The starting design was a 123-residue nanobody seated against a helical face and neighbouring loop of its target, a DUF6894 domain-containing protein from Methylobacterium. All structures and effects on binding described here were computed, not measured.

Target sequence: MPRFFIDSNDDEFHLRDEEGQEFPDAMAARDAAMMMLPDMAREKIPDGDSRRFCVTVRDQSGTTLYTADLILKGEWKHVGSPSR

Starting nanobody: QVKLEESGGGSVQAGGSLRLSCAASGHIDDDVLYGWFRQVPGKEREGVARIRSDDGYTWYADSVRDRFTISQDNAKNTVYLQMNSLKLEDTAIYYCTLLQRKRGKGYIYEYVWGQGTQVTVSS

Residues are numbered sequentially along each chain, without an antibody numbering scheme. The binder's CDR3 made most of the contact. Its Leu99, Tyr107, Tyr109 and Tyr111 covered the target's helical surface from Ala28 to Glu43, while its Arg101 paired with target Asp39. Leu33 in CDR1 and Arg50 in CDR2 met target Asp31, and framework residues Phe37 and Trp113 rested against target Pro24 in the loop.

Each trial edited the best design so far, called the parent. Edited residues always belong to the binder.

## Trial 1: Val32 and Arg101

Val32 to Phe with Arg101 to Lys was predicted to be about equivalent to the parent, which was retained. Position 32, in CDR1, only grazed target Met35 with either side chain. Lys101 lost arginine's salt bridge to target Asp39, and the binder's Asp31 now lay near that same negative charge. Binder Leu33 shifted from target Asp31 to Met35. These changes may have been minor or may have offset one another.

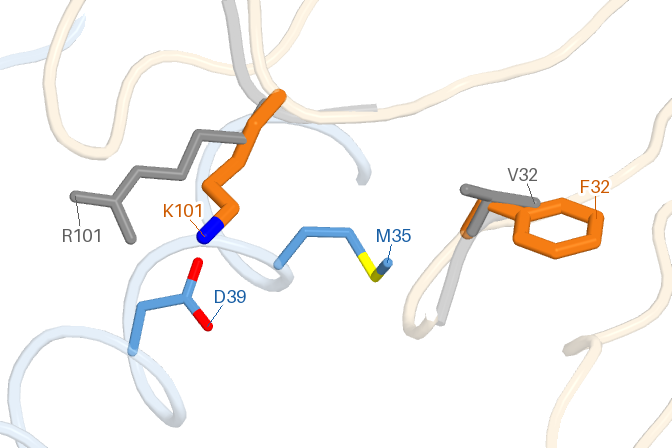
Val32 to Phe and Arg101 to Lys near target Met35 and Asp39, with old side chains gray, new ones orange and target residues blue. Dashes in these pictures mark polar contacts in a single prediction; the description keeps to bonds found in a majority of the models.

## Trial 2: Asp31

With Asp31 to Lys, the binder was expected to bind more tightly, and this design became the parent. The CDR1 aspartate had merely brushed target Met35. Lysine hydrogen-bonded to that residue's backbone and formed a salt bridge with target Asp39. Binder Leu33 also gained contact with Met35, and binder Arg101 settled against Asp39 and paired with target Glu43. A long, positive side chain probably suited this acidic patch better than a short, negative one.

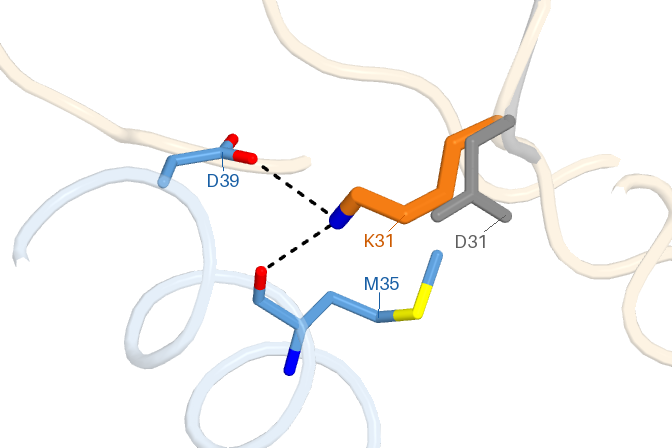
Asp31 to Lys beside target Met35 and Asp39.

## Trial 3: Leu99

Leu99 to Phe appeared to compromise predicted binding severely and was dropped. Leucine had nestled against target Asp31 and Ala32, whereas the variant could not be placed reliably on the target. A rigid ring may have been too bulky so close to the helix.

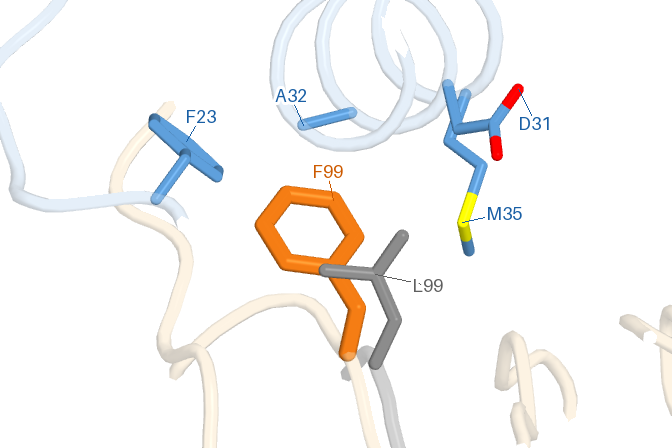
Leu99 to Phe with target Phe23, Asp31, Ala32 and Met35.

## Trial 4: Tyr107 and Tyr109

Following Tyr107 to Phe and Tyr109 to Arg, the target was predicted to be bound far worse, so the parent stayed. Phe107 still covered target Met36, Asp39, Met40 and Glu43 but lacked tyrosine's hydrogen bond to Glu43. Arg109 kept a backbone hydrogen bond to target Gln21 and formed a salt bridge with Asp39, yet of the ring's packing only the Met35 contact survived. Binder Lys31 lost its bonds and lay near target Arg42, a like charge. The new salt bridge apparently did not compensate, though neither edit could be blamed alone.

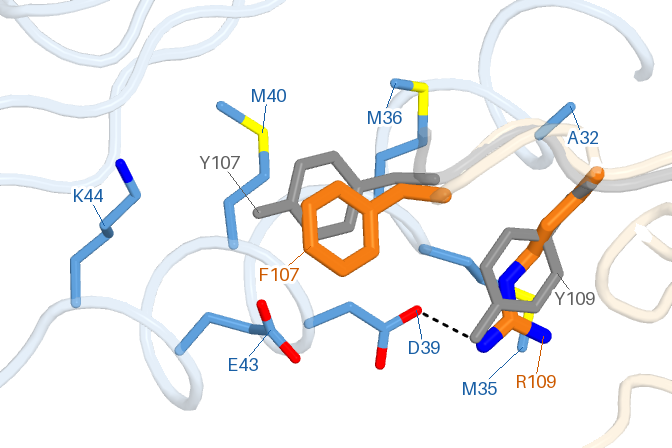
Tyr107 to Phe and Tyr109 to Arg with target Ala32, Met35, Met36, Asp39, Met40, Glu43 and Lys44.

## Trial 5: Tyr107

Against the parent, Tyr107 to Pro was predicted to be far worse, and it was discarded. Proline still touched target Met36 and Met40 but no longer reached Asp39 or Glu43. It probably covered too little of the helix, and its constrained backbone may also have strained CDR3.

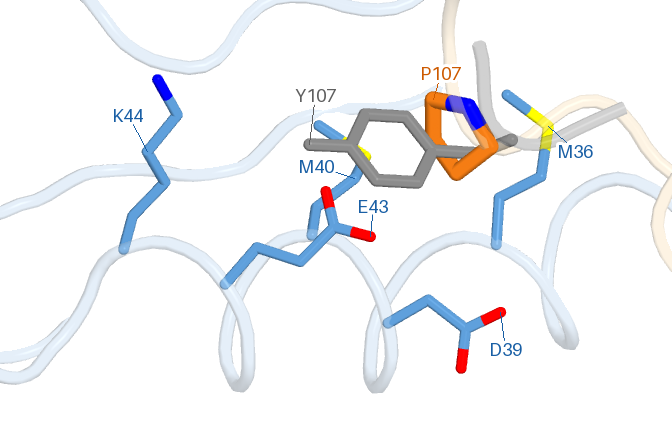
Tyr107 to Pro with target Met36, Asp39, Met40, Glu43 and Lys44.

## Trial 6: Lys31 and Tyr111

With Lys31 to Val and Tyr111 to Lys, the binder was expected to bind far less tightly, and neither edit was kept. No dependable complex emerged. Valine could not supply Lys31's salt bridge to target Asp39. Tyr111 had lain against target Phe23 and Ala28 and hydrogen-bonded to the Ala28 backbone, a largely nonpolar site that seemed ill suited to lysine. Either loss could have mattered.

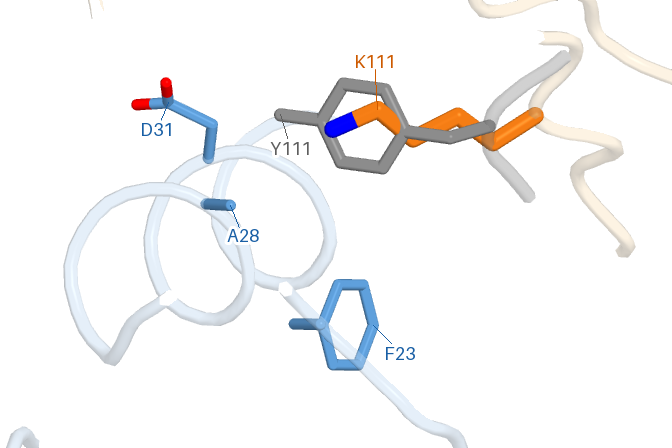
Tyr111 to Lys, laid onto the parent's pose, with target Phe23, Ala28 and Asp31.

## Trial 7: Tyr109

Tyr109 to Phe appeared to weaken predicted binding greatly and was not kept. The ring still lay against target Ala32, Met35, Met36 and Asp39, and the backbone bond to Gln21 remained. Removing the hydroxyl, however, removed the hydrogen bond to Asp39. Binder Lys31 also lost its bonds, and binder Leu33 left Met35. This suggested that the hydroxyl helped organize a wider network around Asp39.

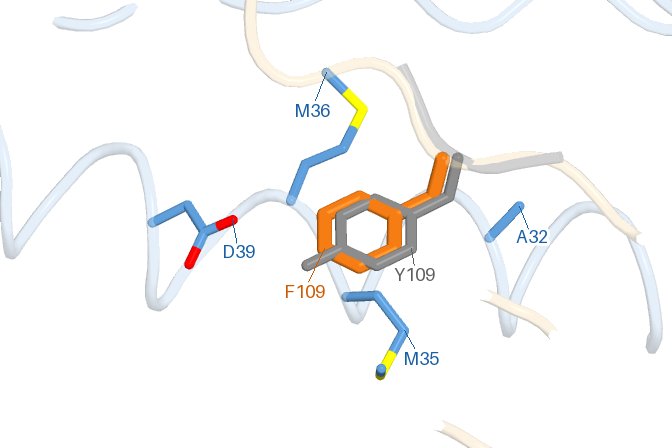
Tyr109 to Phe with target Ala32, Met35, Met36 and Asp39.

## Trial 8: Tyr111

Following Tyr111 to Asn, the target was predicted to be bound far worse than by the parent, which remained in place. The variant's position on the target was uncertain. Asparagine can form hydrogen bonds, but it was probably too short and polar to replace a ring lying between target Phe23 and Ala28.

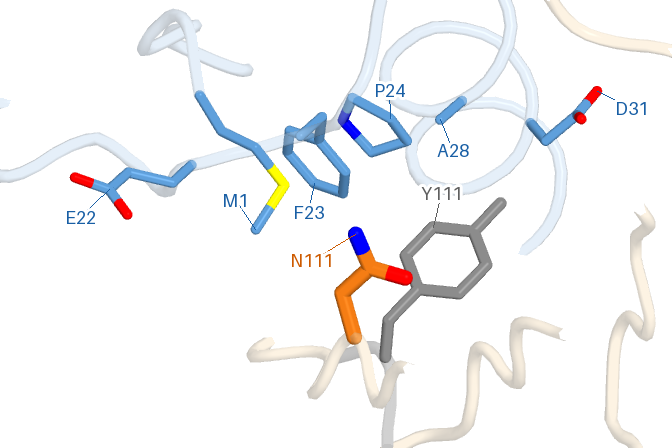
Tyr111 to Asn with target Met1, Glu22, Phe23, Pro24, Ala28 and Asp31.

## Trial 9: Leu99

Relative to the parent, Leu99 to Ile was far worse in the prediction and was set aside. No reliable arrangement replaced leucine's fit against target Asp31 and Ala32. Isoleucine matches leucine in size but branches nearer the backbone. Together with the phenylalanine result, this suggested that the position needed a particular shape as well as hydrophobicity.

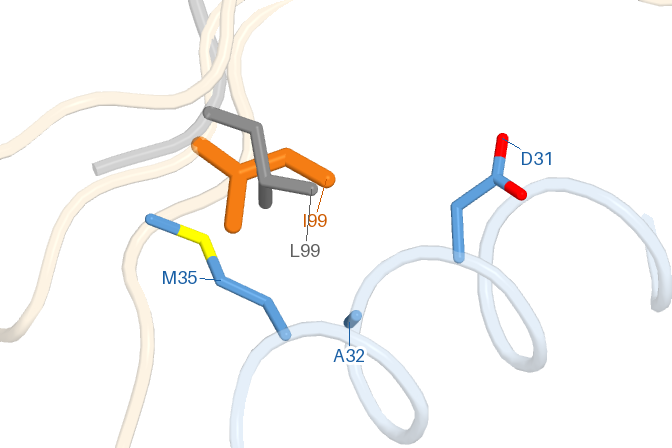
Leu99 to Ile with target Asp31, Ala32 and Met35.

## Trial 10: Leu33 and Arg50

With Leu33 to His and Arg50 to Met, the binder was expected to bind far more weakly, and the parent stood. The variant had no trustworthy placement. Leu33 had touched target Asp31 and Met35, and Arg50 had formed a salt bridge with that aspartate. Histidine brought polarity to a hydrophobic contact while methionine removed the charge, and their effects could not be separated.

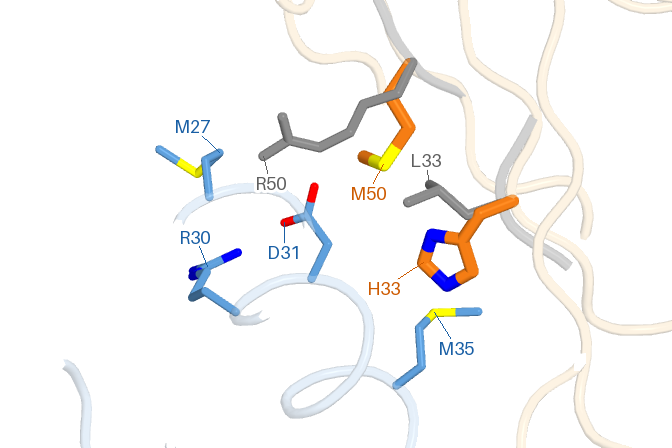
Leu33 to His and Arg50 to Met, laid onto the parent's pose, with target Met27, Arg30, Asp31 and Met35.

## Trial 11: Arg50

Arg50 to Lys appeared to boost predicted binding and was carried forward. Lysine kept the salt bridge to target Asp31 and, like arginine, sat near the positive target Arg30. The only added contact was between binder Leu99 and target Met35, which had also appeared in poorer variants. The slimmer side chain may have fitted more easily, but the contacts did not settle the reason.

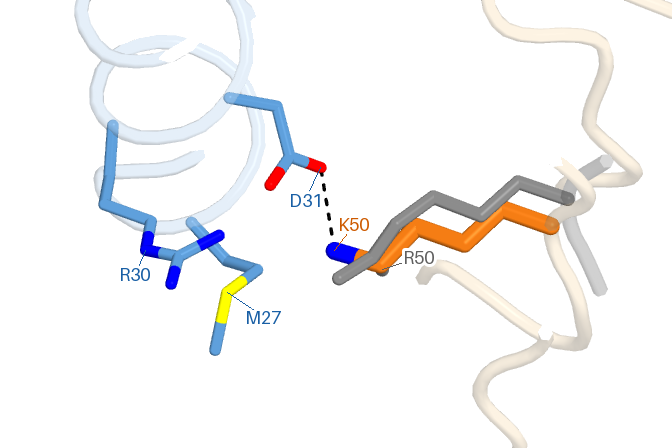
Arg50 to Lys with target Met27, Arg30 and Asp31.

## Trial 12: Tyr57

Following Tyr57 to Lys, the target was predicted to be bound far worse, and the edit was rejected. Neither side chain at this CDR2 position touched the target consistently. Even so, binder Lys31 lost its bonds to target Met35 and Asp39, and binder Leu33 lost contact with Met35. The tyrosine may have supported CDR1 indirectly.

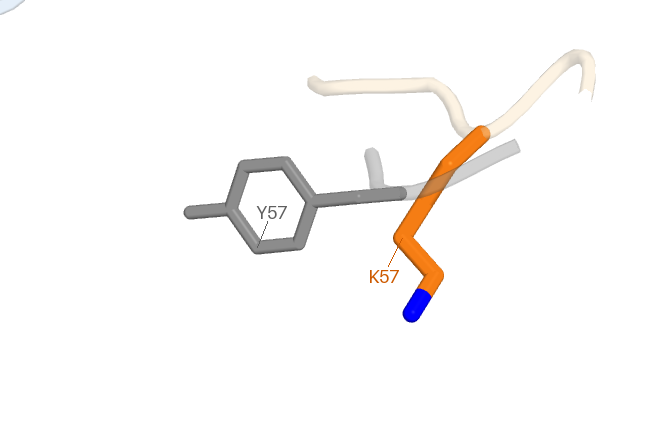
Tyr57 to Lys, with no target residue close enough to be drawn.

## Trial 13: Lys105 and Ile108

Lys105 to Gly with Ile108 to Val was predicted to be better than the parent and replaced it. In CDR3, position 105 had no lasting target contact before or after, and position 108 only skimmed target Gln21. The contacts therefore did not explain the gain. Smaller residues may have eased the loop into its bound shape, but neither edit was tested alone.

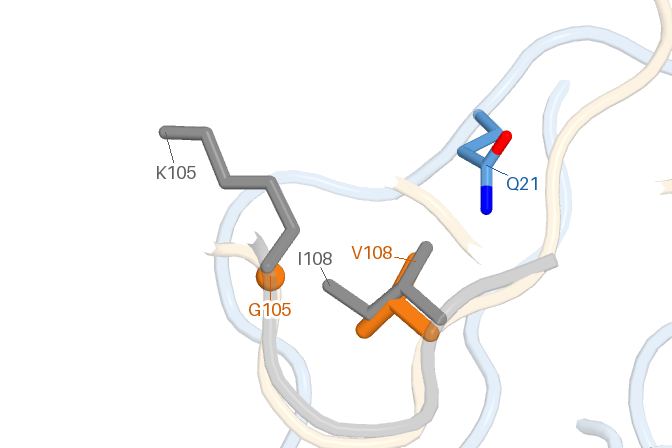
Lys105 to Gly and Ile108 to Val with target Gln21.

## Trial 14: Leu33 and Lys50

With Leu33 to Ile and Lys50 to Arg, the binder was expected to bind far less tightly, so the parent was kept. Ile33 held target Met35 but lost target Asp31. Arg50 preserved the salt bridge and added contact with target Met27, while binder Lys31 and Leu99 lost their links to Met35. Restoring arginine undid an earlier gain, and isoleucine's different branching may have added to the cost.

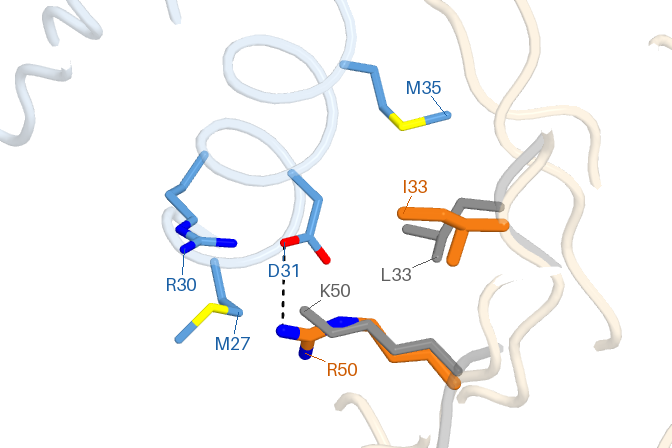
Leu33 to Ile and Lys50 to Arg with target Met27, Arg30, Asp31 and Met35.

## Trial 15: Glu110

Glu110 to Thr appeared to be neutral for predicted binding and was not adopted. Both side chains made only glancing contact with target Gln21, so the charge at this CDR3 position probably mattered little. Binder Leu99 lost its contact with target Met35 without evident cost.

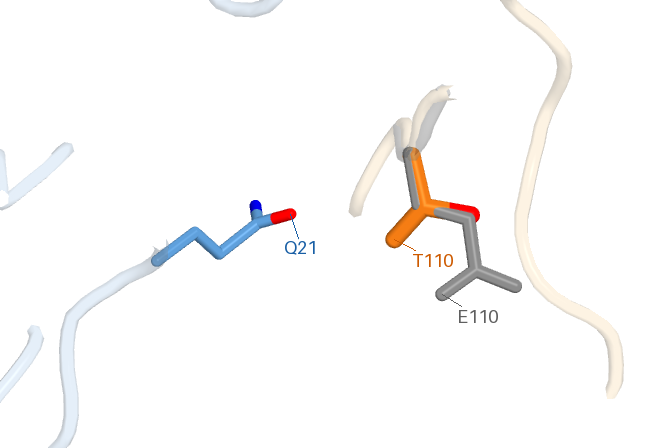
Glu110 to Thr beside target Gln21.

## Trial 16: Val108 and Tyr111

Following Val108 to Leu and Tyr111 to Gly, the target was predicted to be bound far worse, and both edits were dropped. Leu108 reached target Ile6 and Met36, but Gly111 lost Ala28 and scarcely met Phe23. The interface rearranged: binder Trp113 gained target Met1 and Phe23, binder Lys102 paired with target Glu19, and binder Phe37 left target Pro24. The new contacts apparently could not replace the tyrosine, the likelier cause given trial 8.

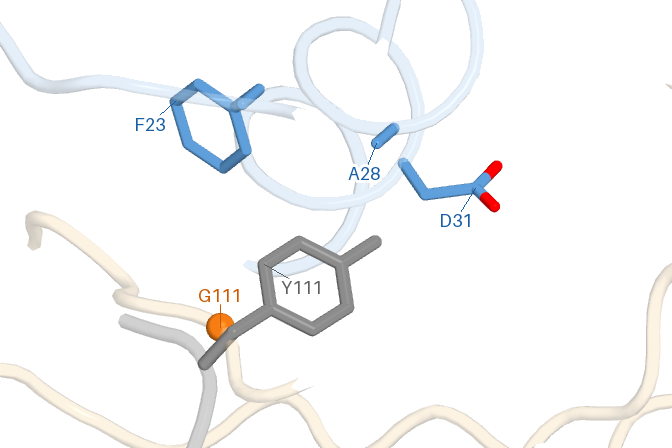
Tyr111 to Gly with target Phe23, Ala28 and Asp31.

## Trial 17: Tyr107 and Tyr111

Compared with the parent, Tyr107 to Asn with Tyr111 to Arg was predicted to be far worse and went no further. The complex could not be modelled with confidence. The edits removed the ring over target Met36 and Met40 and the ring against target Phe23 and Ala28. Polar replacements probably covered these nonpolar surfaces poorly, although their separate effects were unknown.

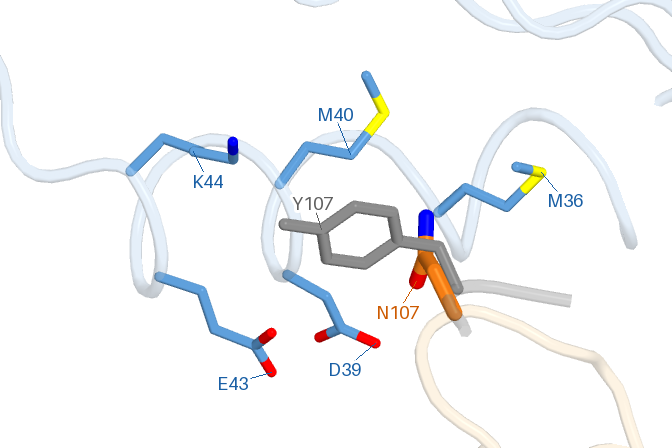
Tyr107 to Asn, laid onto the parent's pose, with target Met36, Asp39, Met40, Glu43 and Lys44.

## Trial 18: Tyr57

With Tyr57 to Lys, now made in the newer parent, the binder was expected to bind less tightly, and the edit was again left out. The penalty was milder than in trial 12. Position 57 still had no consistent target contact, and binder Leu33 again lost target Met35, but binder Lys31 kept its bonds. This fitted an indirect effect on CDR1.

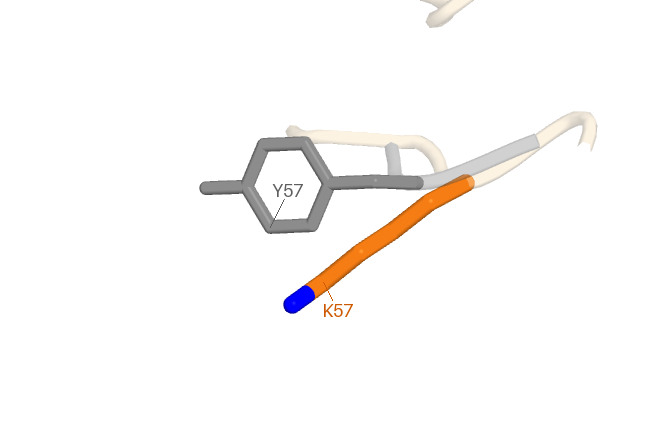
Tyr57 to Lys, with no target residue near enough to be shown.

## What the predictions favor

The best design came from trial 13 and carried Asp31 to Lys, Arg50 to Lys, Lys105 to Gly and Ile108 to Val. It was predicted to bind far better than the start, with a confidently modelled interface.

Final nanobody: QVKLEESGGGSVQAGGSLRLSCAASGHIDDKVLYGWFRQVPGKEREGVAKIRSDDGYTWYADSVRDRFTISQDNAKNTVYLQMNSLKLEDTAIYYCTLLQRKRGGGYVYEYVWGQGTQVTVSS

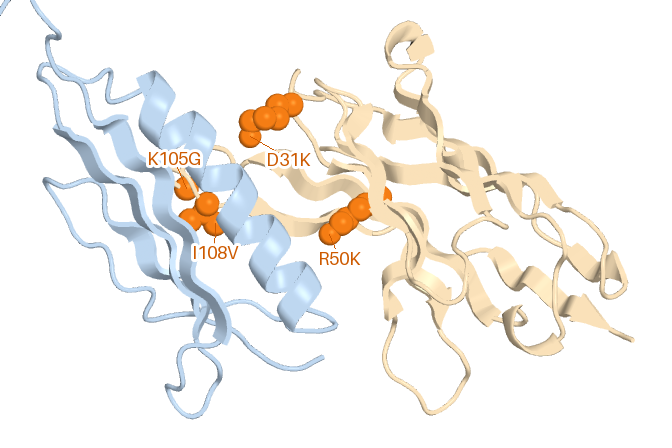
The whole final complex, with the target pale blue, the binder pale orange and side chains that differ from the start as orange spheres.

The predictions favored a binder that covered the target's nonpolar surface with rings and met its acidic residues with positive charges. Tyr107 lay over target Met36 and Met40, Tyr109 combined helix packing with a hydrogen bond to target Asp39, and Tyr111 fitted against target Phe23 and Ala28. Binder Lys31 and Arg101 served the patch at target Asp39 and Glu43, while lysine was preferred to arginine at binder position 50, opposite target Asp31. Leucine suited binder positions 33 and 99, beside target Asp31 and Met35. Binder Phe37 and Trp113 covered target Pro24 but were never varied.

Binder Gly105 and Val108 were favored as a pair, and position 110 tolerated threonine. The predictions argued against small or charged replacements for the interface tyrosines, removing the Tyr109 hydroxyl, reshaping Leu99, an acidic residue at binder position 31, and lysine at position 57, even though that position lay away from the target.